The target is a DUF4164 domain-containing protein from an unclassified Aureimonas.

Target sequence: MTTAKNLMNAMDTALDTARAEYRNAVLALATDEERKHEASNRQPANVDSIHHARTRVIALDAAREELARVIEEGASLSSTS

Starting antibody Fv, numbered sequentially along each chain: VH: EVKLVESEGGLVQPGSSMKFSCTASGFLLSVWQMAWVRQVPGKGLEWVANINKDSENIDYLDSLKSRFIISRDNAKNILYLQMSSLKSEDTATYYCARMRSSLVFKYWGQGTTLTVSS VL: DIVMTQSQKFMSTSVGDRVSVTCKASQNIFDFLAWYQQKPGQSPKALIYSADTRLSGVPDRFTGSGSGTDFTLTINNVQSEDLAYFCQQFLTSPWTFGGGTKLEIK

All structures and effects on binding here are computed predictions, not measurements.

## Mutant 1

From what the model says, changing heavy-chain arginine 100 to proline and light-chain aspartate 31 to asparagine likely diminishes binding. Arg100, in CDR-H3, forms a salt bridge with target Asp61 and packs against Glu65; proline does neither. In CDR-L1, Asn31 keeps the hydrogen bond to target Tyr22 but loses the salt bridge to Arg54. Either lost charge pair could be responsible.

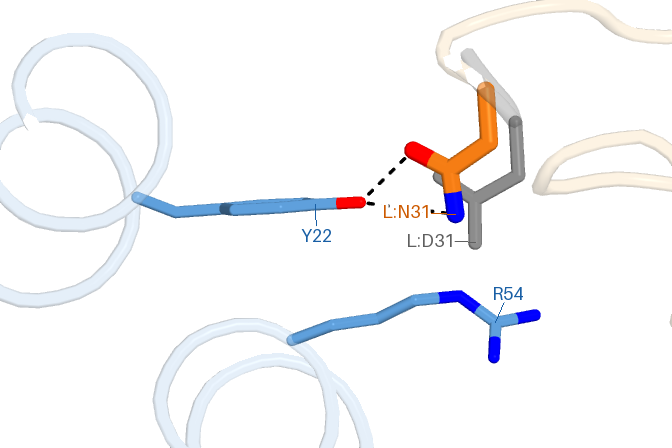
Light-chain aspartate 31 to asparagine, with the old side chain gray, the new one orange, and target Tyr22 and Arg54 blue. Only one of the repeated predictions is pictured each time, with dashes for its possible hydrogen bonds; a bond that most other predictions lack is treated as absent in the text.

## Mutant 2

Following changes of heavy-chain aspartate 54 to valine and serine 101 to aspartate, plus light-chain asparagine 28 to aspartate and phenylalanine 90 to asparagine, the modelled complex is less stable. Asp101 gains a salt bridge to target Arg64 but gives up serine's hydrogen bond to Asp61 and sits near Asp12, which may repel it. Neighboring Ser102 also loses its bond to target Asp61. The other changes remove only glancing contacts.

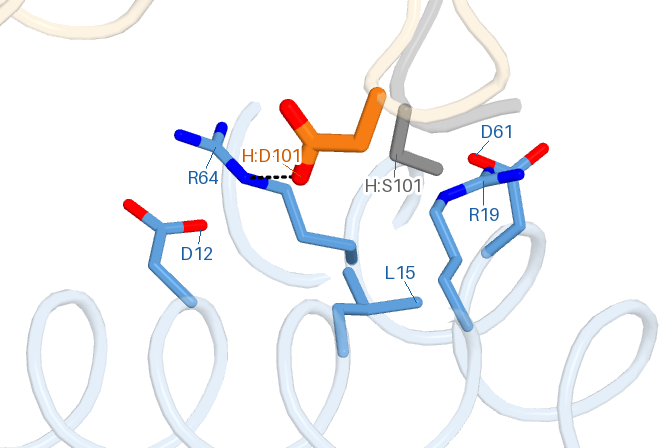
Heavy-chain serine 101 to aspartate, with target Asp12, Arg19, Asp61 and Arg64.

## Mutant 3

The short version for heavy-chain tryptophan 32 to lysine and aspartate 54 to glutamine: likely much worse binding. In the current lead, Trp32 of CDR-H1 rests against target Glu65 and Ala68 and hydrogen bonds to Glu72, while Asp54 only grazes Asn9. The mutant cannot be placed reliably, so contacts offer no explanation.

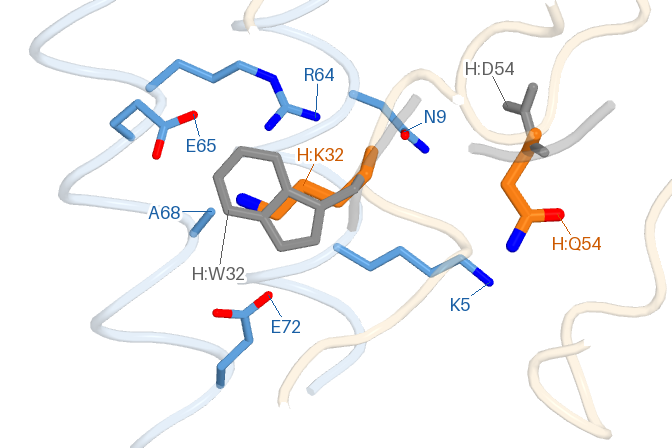
Heavy-chain tryptophan 32 to lysine and aspartate 54 to glutamine, with target Asn9, Glu65, Ala68 and Glu72.

## Mutant 4

Changing heavy-chain leucine 28 to arginine and leucine 103 to glutamine, with light-chain phenylalanine 30 to leucine and phenylalanine 90 to aspartate, probably leaves the binder holding the target less tightly. Arg28 merely repeats leucine's contacts with target Glu72. Leu30 keeps target Val26 but loses Leu29, and heavy-chain Lys106 ends up near the like-charged target Arg69. These costs may outweigh a new backbone hydrogen bond between Asp90 and target Arg19.

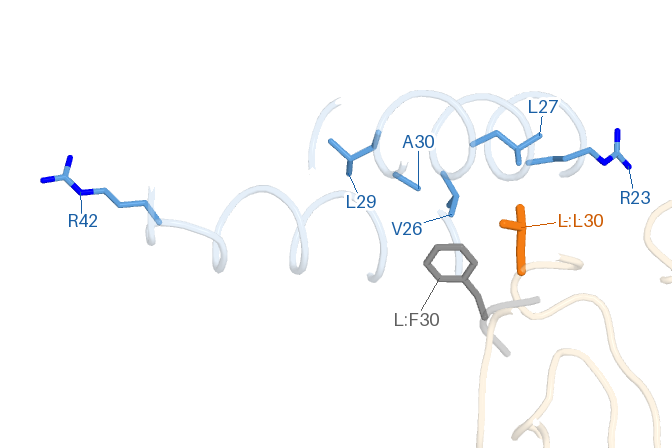
Light-chain phenylalanine 30 to leucine, with target Val26, Leu27 and Leu29.

## Mutant 5

In the mutant combining heavy-chain leucine 28 to methionine with light-chain phenylalanine 30 to tyrosine, aspartate 31 to lysine and serine 50 to proline, the predicted interaction is weakened. Met28 and Tyr30 both touch more of the target than before. Lys31, however, loses the bonds to target Tyr22 and Arg54 and offers that arginine a like charge, making it a plausible culprit.

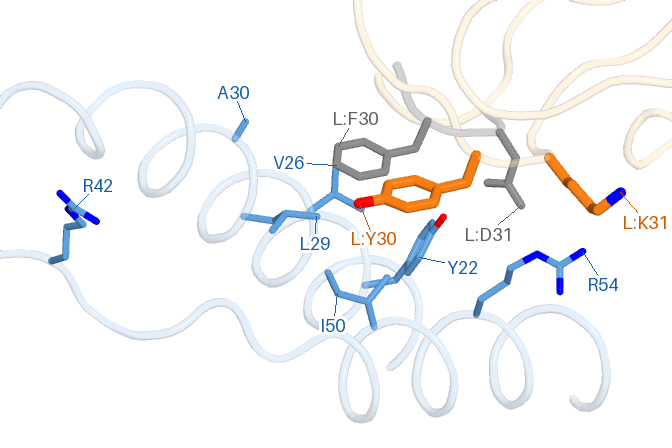
Light-chain phenylalanine 30 to tyrosine and aspartate 31 to lysine, with target Tyr22, Val26, Ile50 and Arg54.

## Mutant 6

Should heavy-chain serine 102 become arginine and light-chain phenylalanine 90 become glutamate, recognition of the target is expected to continue about unaltered. Position 102 trades a backbone hydrogen bond with target Asp61 for a salt bridge with Asp16, perhaps an even exchange. Glu90 finds no steady partner, and the current lead stays.

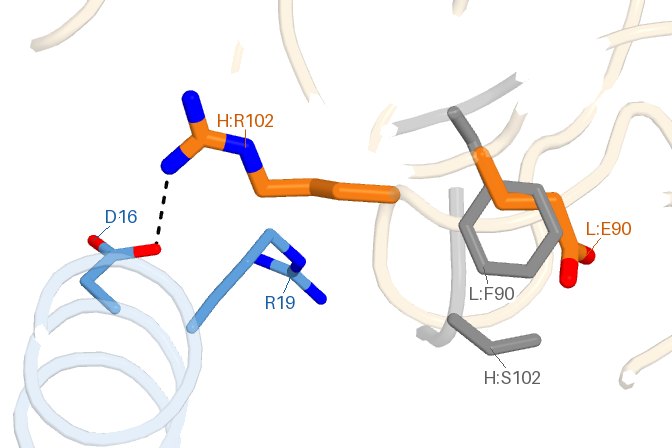
Heavy-chain serine 102 to arginine and light-chain phenylalanine 90 to glutamate, with target Asp16 and Arg19 and the old binder overlaid on the new pose.

## Mutant 7

From what the model says, light-chain phenylalanine 30 to tyrosine alone likely has little effect on binding. The ring still packs on target Val26, though no longer on Leu29, and the added hydroxyl makes no hydrogen bond. The change is not kept.

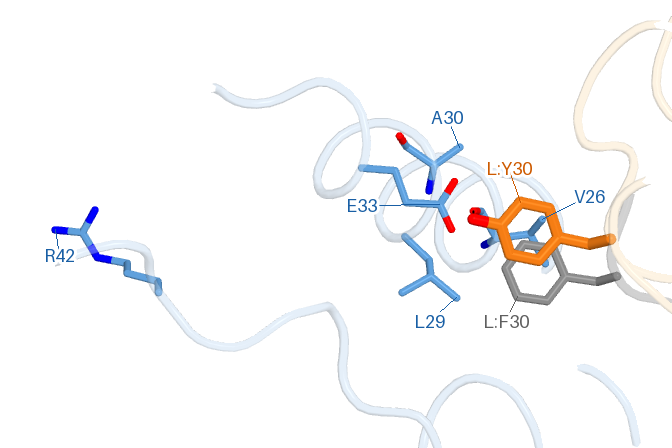
Light-chain phenylalanine 30 to tyrosine, with target Val26 and Leu29.

## Mutant 8

Following light-chain glutamine 27 to histidine, the computed complex is about equally stable. Neither side chain makes steady contact with the target from this part of CDR-L1, and glutamine stays.

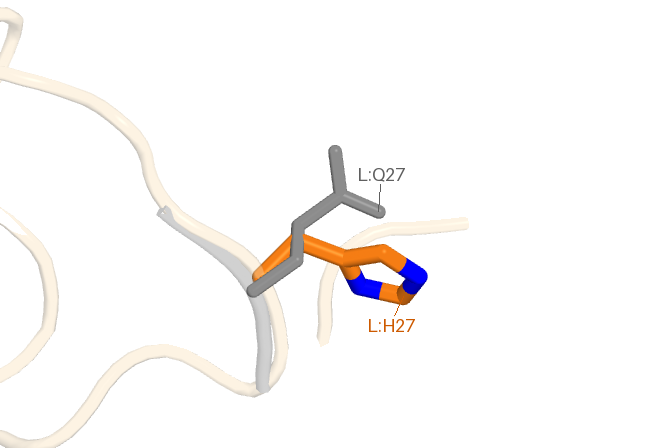
Light-chain glutamine 27 to histidine, with the old binder overlaid on the new pose and no target residue near enough to draw.

## Mutant 9

The short version for heavy-chain tryptophan 32 to asparagine and light-chain asparagine 28 to methionine: likely worse binding. Asn32 preserves the hydrogen bond to target Glu72 but no longer covers Glu65 and Ala68, and heavy-chain Val31 loses target Met8. Light-chain position 28 has little contact to lose, so the smaller side chain at 32 is the likelier cause.

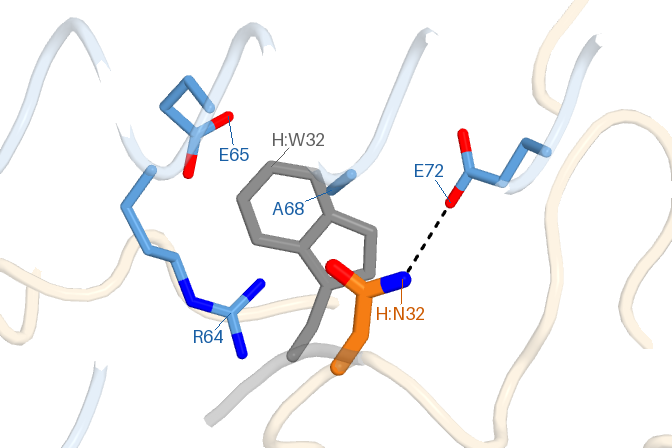
Heavy-chain tryptophan 32 to asparagine, with target Glu65, Ala68 and Glu72.

## Mutant 10

Probably, heavy-chain tryptophan 32 to arginine leaves the binder holding the target more tightly. Arginine still packs on target Ala68 and now forms salt bridges with both Glu65 and Glu72, two helical turns apart. Its length and broad charged tip seem to suit that spacing. Charge alone may not suffice, given the lysine in mutant 3, although that came with a second change. This becomes the current lead.

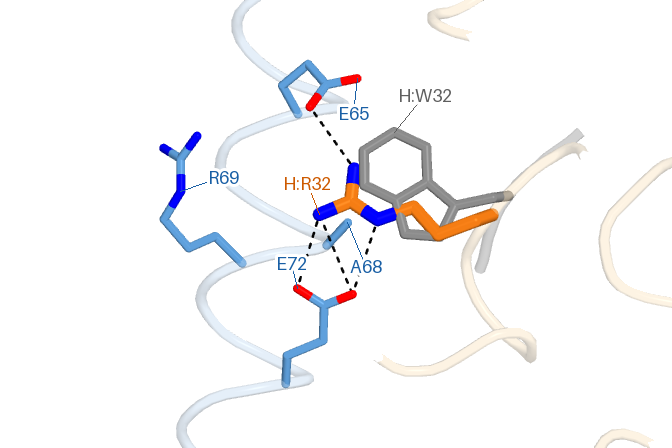
Heavy-chain tryptophan 32 to arginine, with target Glu65, Ala68 and Glu72.

## Mutant 11

With heavy-chain leucine 28 to threonine, arginine 100 to serine and serine 102 to aspartate, plus light-chain serine 50 to glycine, the predicted interaction is greatly weakened. Thr28 only skims target Glu72 and Ala75, Ser100 loses the Asp61 salt bridge, and Asp102 presses an acid against that same aspartate. Light-chain Gly50 and Asp52 both lose hold of target Arg54. The damage is probably shared.

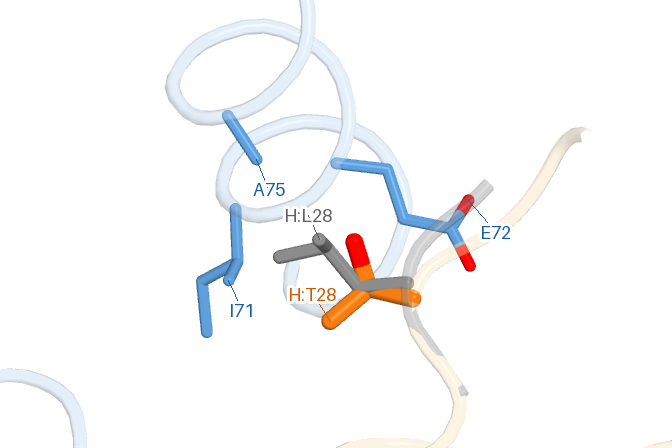
Heavy-chain leucine 28 to threonine, with target Ile71, Glu72 and Ala75.

## Mutant 12

Should heavy-chain leucine 28 become valine, arginine 32 glycine and aspartate 54 histidine, and light-chain leucine 91 become tyrosine, recognition is expected to deteriorate sharply. No dependable pose emerges. Glycine cannot make Arg32's salt bridges to target Glu65 and Glu72, a likely cost, but the four changes cannot be separated.

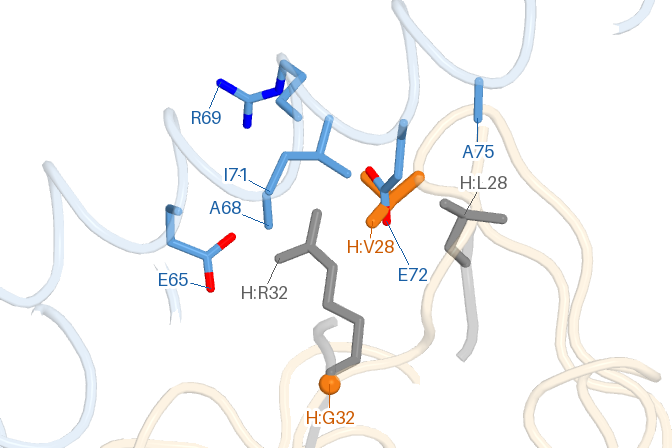
Heavy-chain leucine 28 to valine and arginine 32 to glycine, overlaid on the current lead's pose, with target Glu65, Glu72 and Ala75.

## Mutant 13

From what the model says, heavy-chain leucine 28 to isoleucine likely diminishes binding. Isoleucine keeps the contacts with target Glu72 but packs on Ile71 instead of Ala75. Across the interface, light-chain Ser50 and Asp52 lose their bonds to target Arg54, suggesting that this small difference in shape shifts how the whole binder sits.

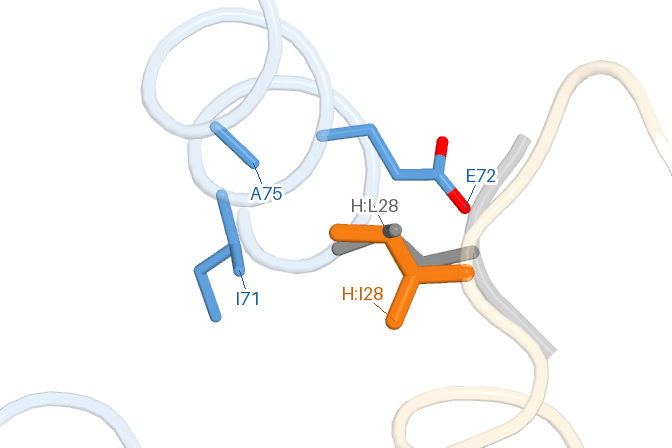
Heavy-chain leucine 28 to isoleucine, with target Ile71, Glu72 and Ala75.

## Mutant 14

Following heavy-chain serine 102 to valine, with light-chain tyrosine 49 to threonine, serine 50 to threonine and leucine 91 to phenylalanine, the modelled complex is about equally stable. Phe91 extends its packing from target Arg23 to Leu27, and heavy-chain Arg100 gains a salt bridge to target Glu65. Positions 102 and 50 lose backbone hydrogen bonds to target Arg19 and Arg54, respectively. Gains and losses appear to cancel, and nothing is kept.

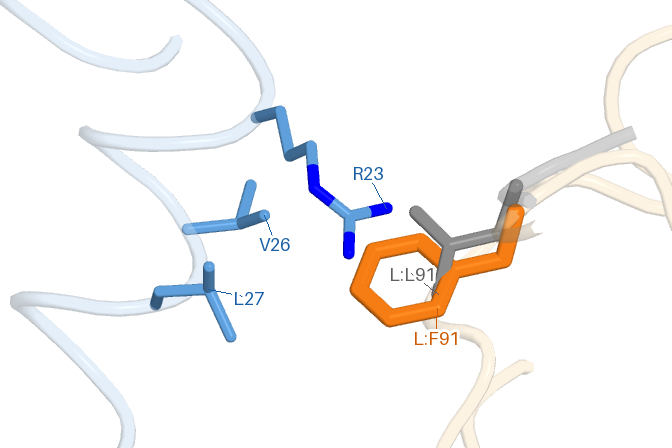
Light-chain leucine 91 to phenylalanine, with target Arg23, Val26 and Leu27.

## Mutant 15

The short version for heavy-chain glutamine 33 to lysine and leucine 103 to arginine, with light-chain aspartate 31 to threonine and leucine 91 to aspartate: likely better binding. Asp91, in CDR-L3, turns packing against target Arg23 into a salt bridge. Thr31 gives up a salt bridge but hydrogen bonds to both target Tyr22 and Arg54. These bonds may offset Arg103 lying beside the like-charged target Arg19, and heavy-chain Lys53 losing its salt bridge to target Asp12. Lys33 makes no steady contact. All four changes enter the current lead.

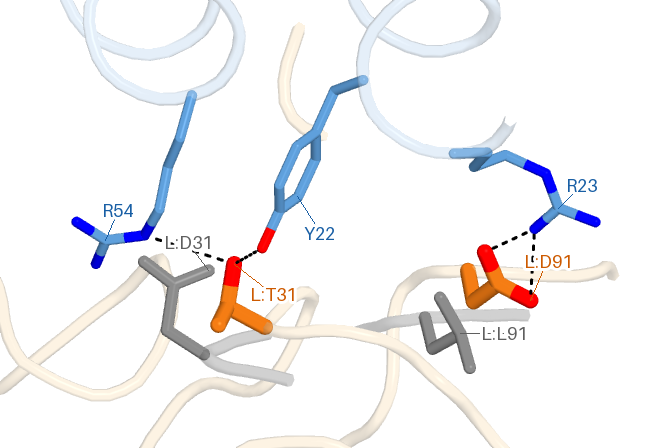
Light-chain aspartate 31 to threonine and leucine 91 to aspartate, with target Tyr22, Arg23 and Arg54.

## Mutant 16

Probably, heavy-chain arginine 103 to serine and light-chain tyrosine 49 to lysine leave the binder holding the target more tightly. Lys49, a framework residue, replaces tyrosine's hydrogen bond to target Asp61 with a salt bridge. Ser103 has no steady contact but removes the positive charge beside target Arg19, which now hydrogen bonds to the light-chain backbone at 90 and 91 instead of heavy-chain 101. Either change could account for the gain, and both are kept.

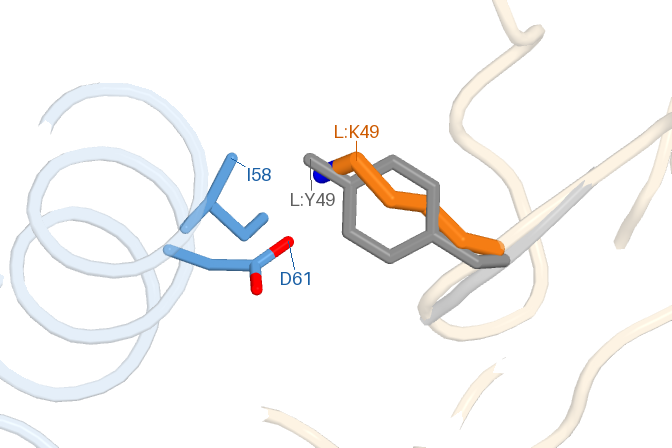
Light-chain tyrosine 49 to lysine, with target Ile58 and Asp61.

## What the predictions favor

Mutant 16 is the best design overall, predicted to bind far better than the start, with a confidently modelled interface. It carries heavy-chain Arg32, Lys33 and Ser103 and light-chain Thr31, Lys49 and Asp91.

Final sequence: VH: EVKLVESEGGLVQPGSSMKFSCTASGFLLSVRKMAWVRQVPGKGLEWVANINKDSENIDYLDSLKSRFIISRDNAKNILYLQMSSLKSEDTATYYCARMRSSSVFKYWGQGTTLTVSS VL: DIVMTQSQKFMSTSVGDRVSVTCKASQNIFTFLAWYQQKPGQSPKALIKSADTRLSGVPDRFTGSGSGTDFTLTINNVQSEDLAYFCQQFDTSPWTFGGGTKLEIK

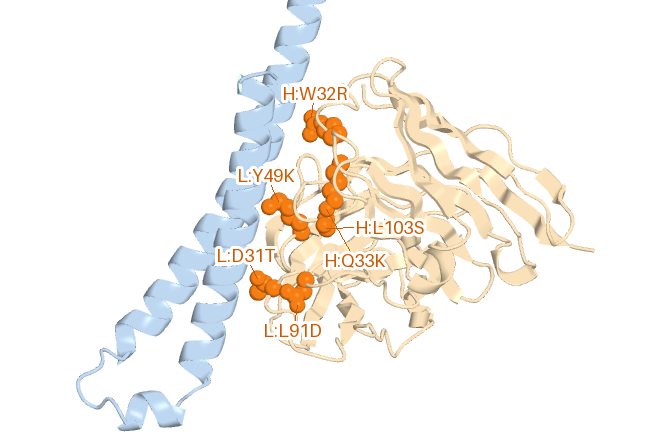
The whole final complex, with the target pale blue, the binder pale orange and side chains that differ from the start as orange spheres.

The predictions favor matching the charges along the target's helices. Its acidic stripe of Asp61, Glu65 and Glu72 takes long, positive side chains: heavy-chain Arg32, Arg98 and Arg100, and light-chain Lys49. Only Arg32 shows its benefit in isolation. Target Arg23 and Arg54 pair with light-chain Asp91 and Asp52, while small hydroxyl side chains supply hydrogen bonds: light-chain Thr31 to target Tyr22 and Arg54, and heavy-chain Ser101 and Ser102 to target Asp12 and Asp61.

Shape matters too. The model prefers leucine to isoleucine at heavy-chain 28, beside target Glu72, and heavy-chain Val31 packs among target Met8, Ala68 and Ile71. Aromatic rings at light-chain 30 and 32 cover the patch around target Tyr22, Arg23 and Val26.

Though mostly on the evidence of combined changes, the predictions argue against short side chains at heavy-chain 32 or 100, acids near target Asp12 or Asp61, and positive charges beside target Arg19 or Arg54.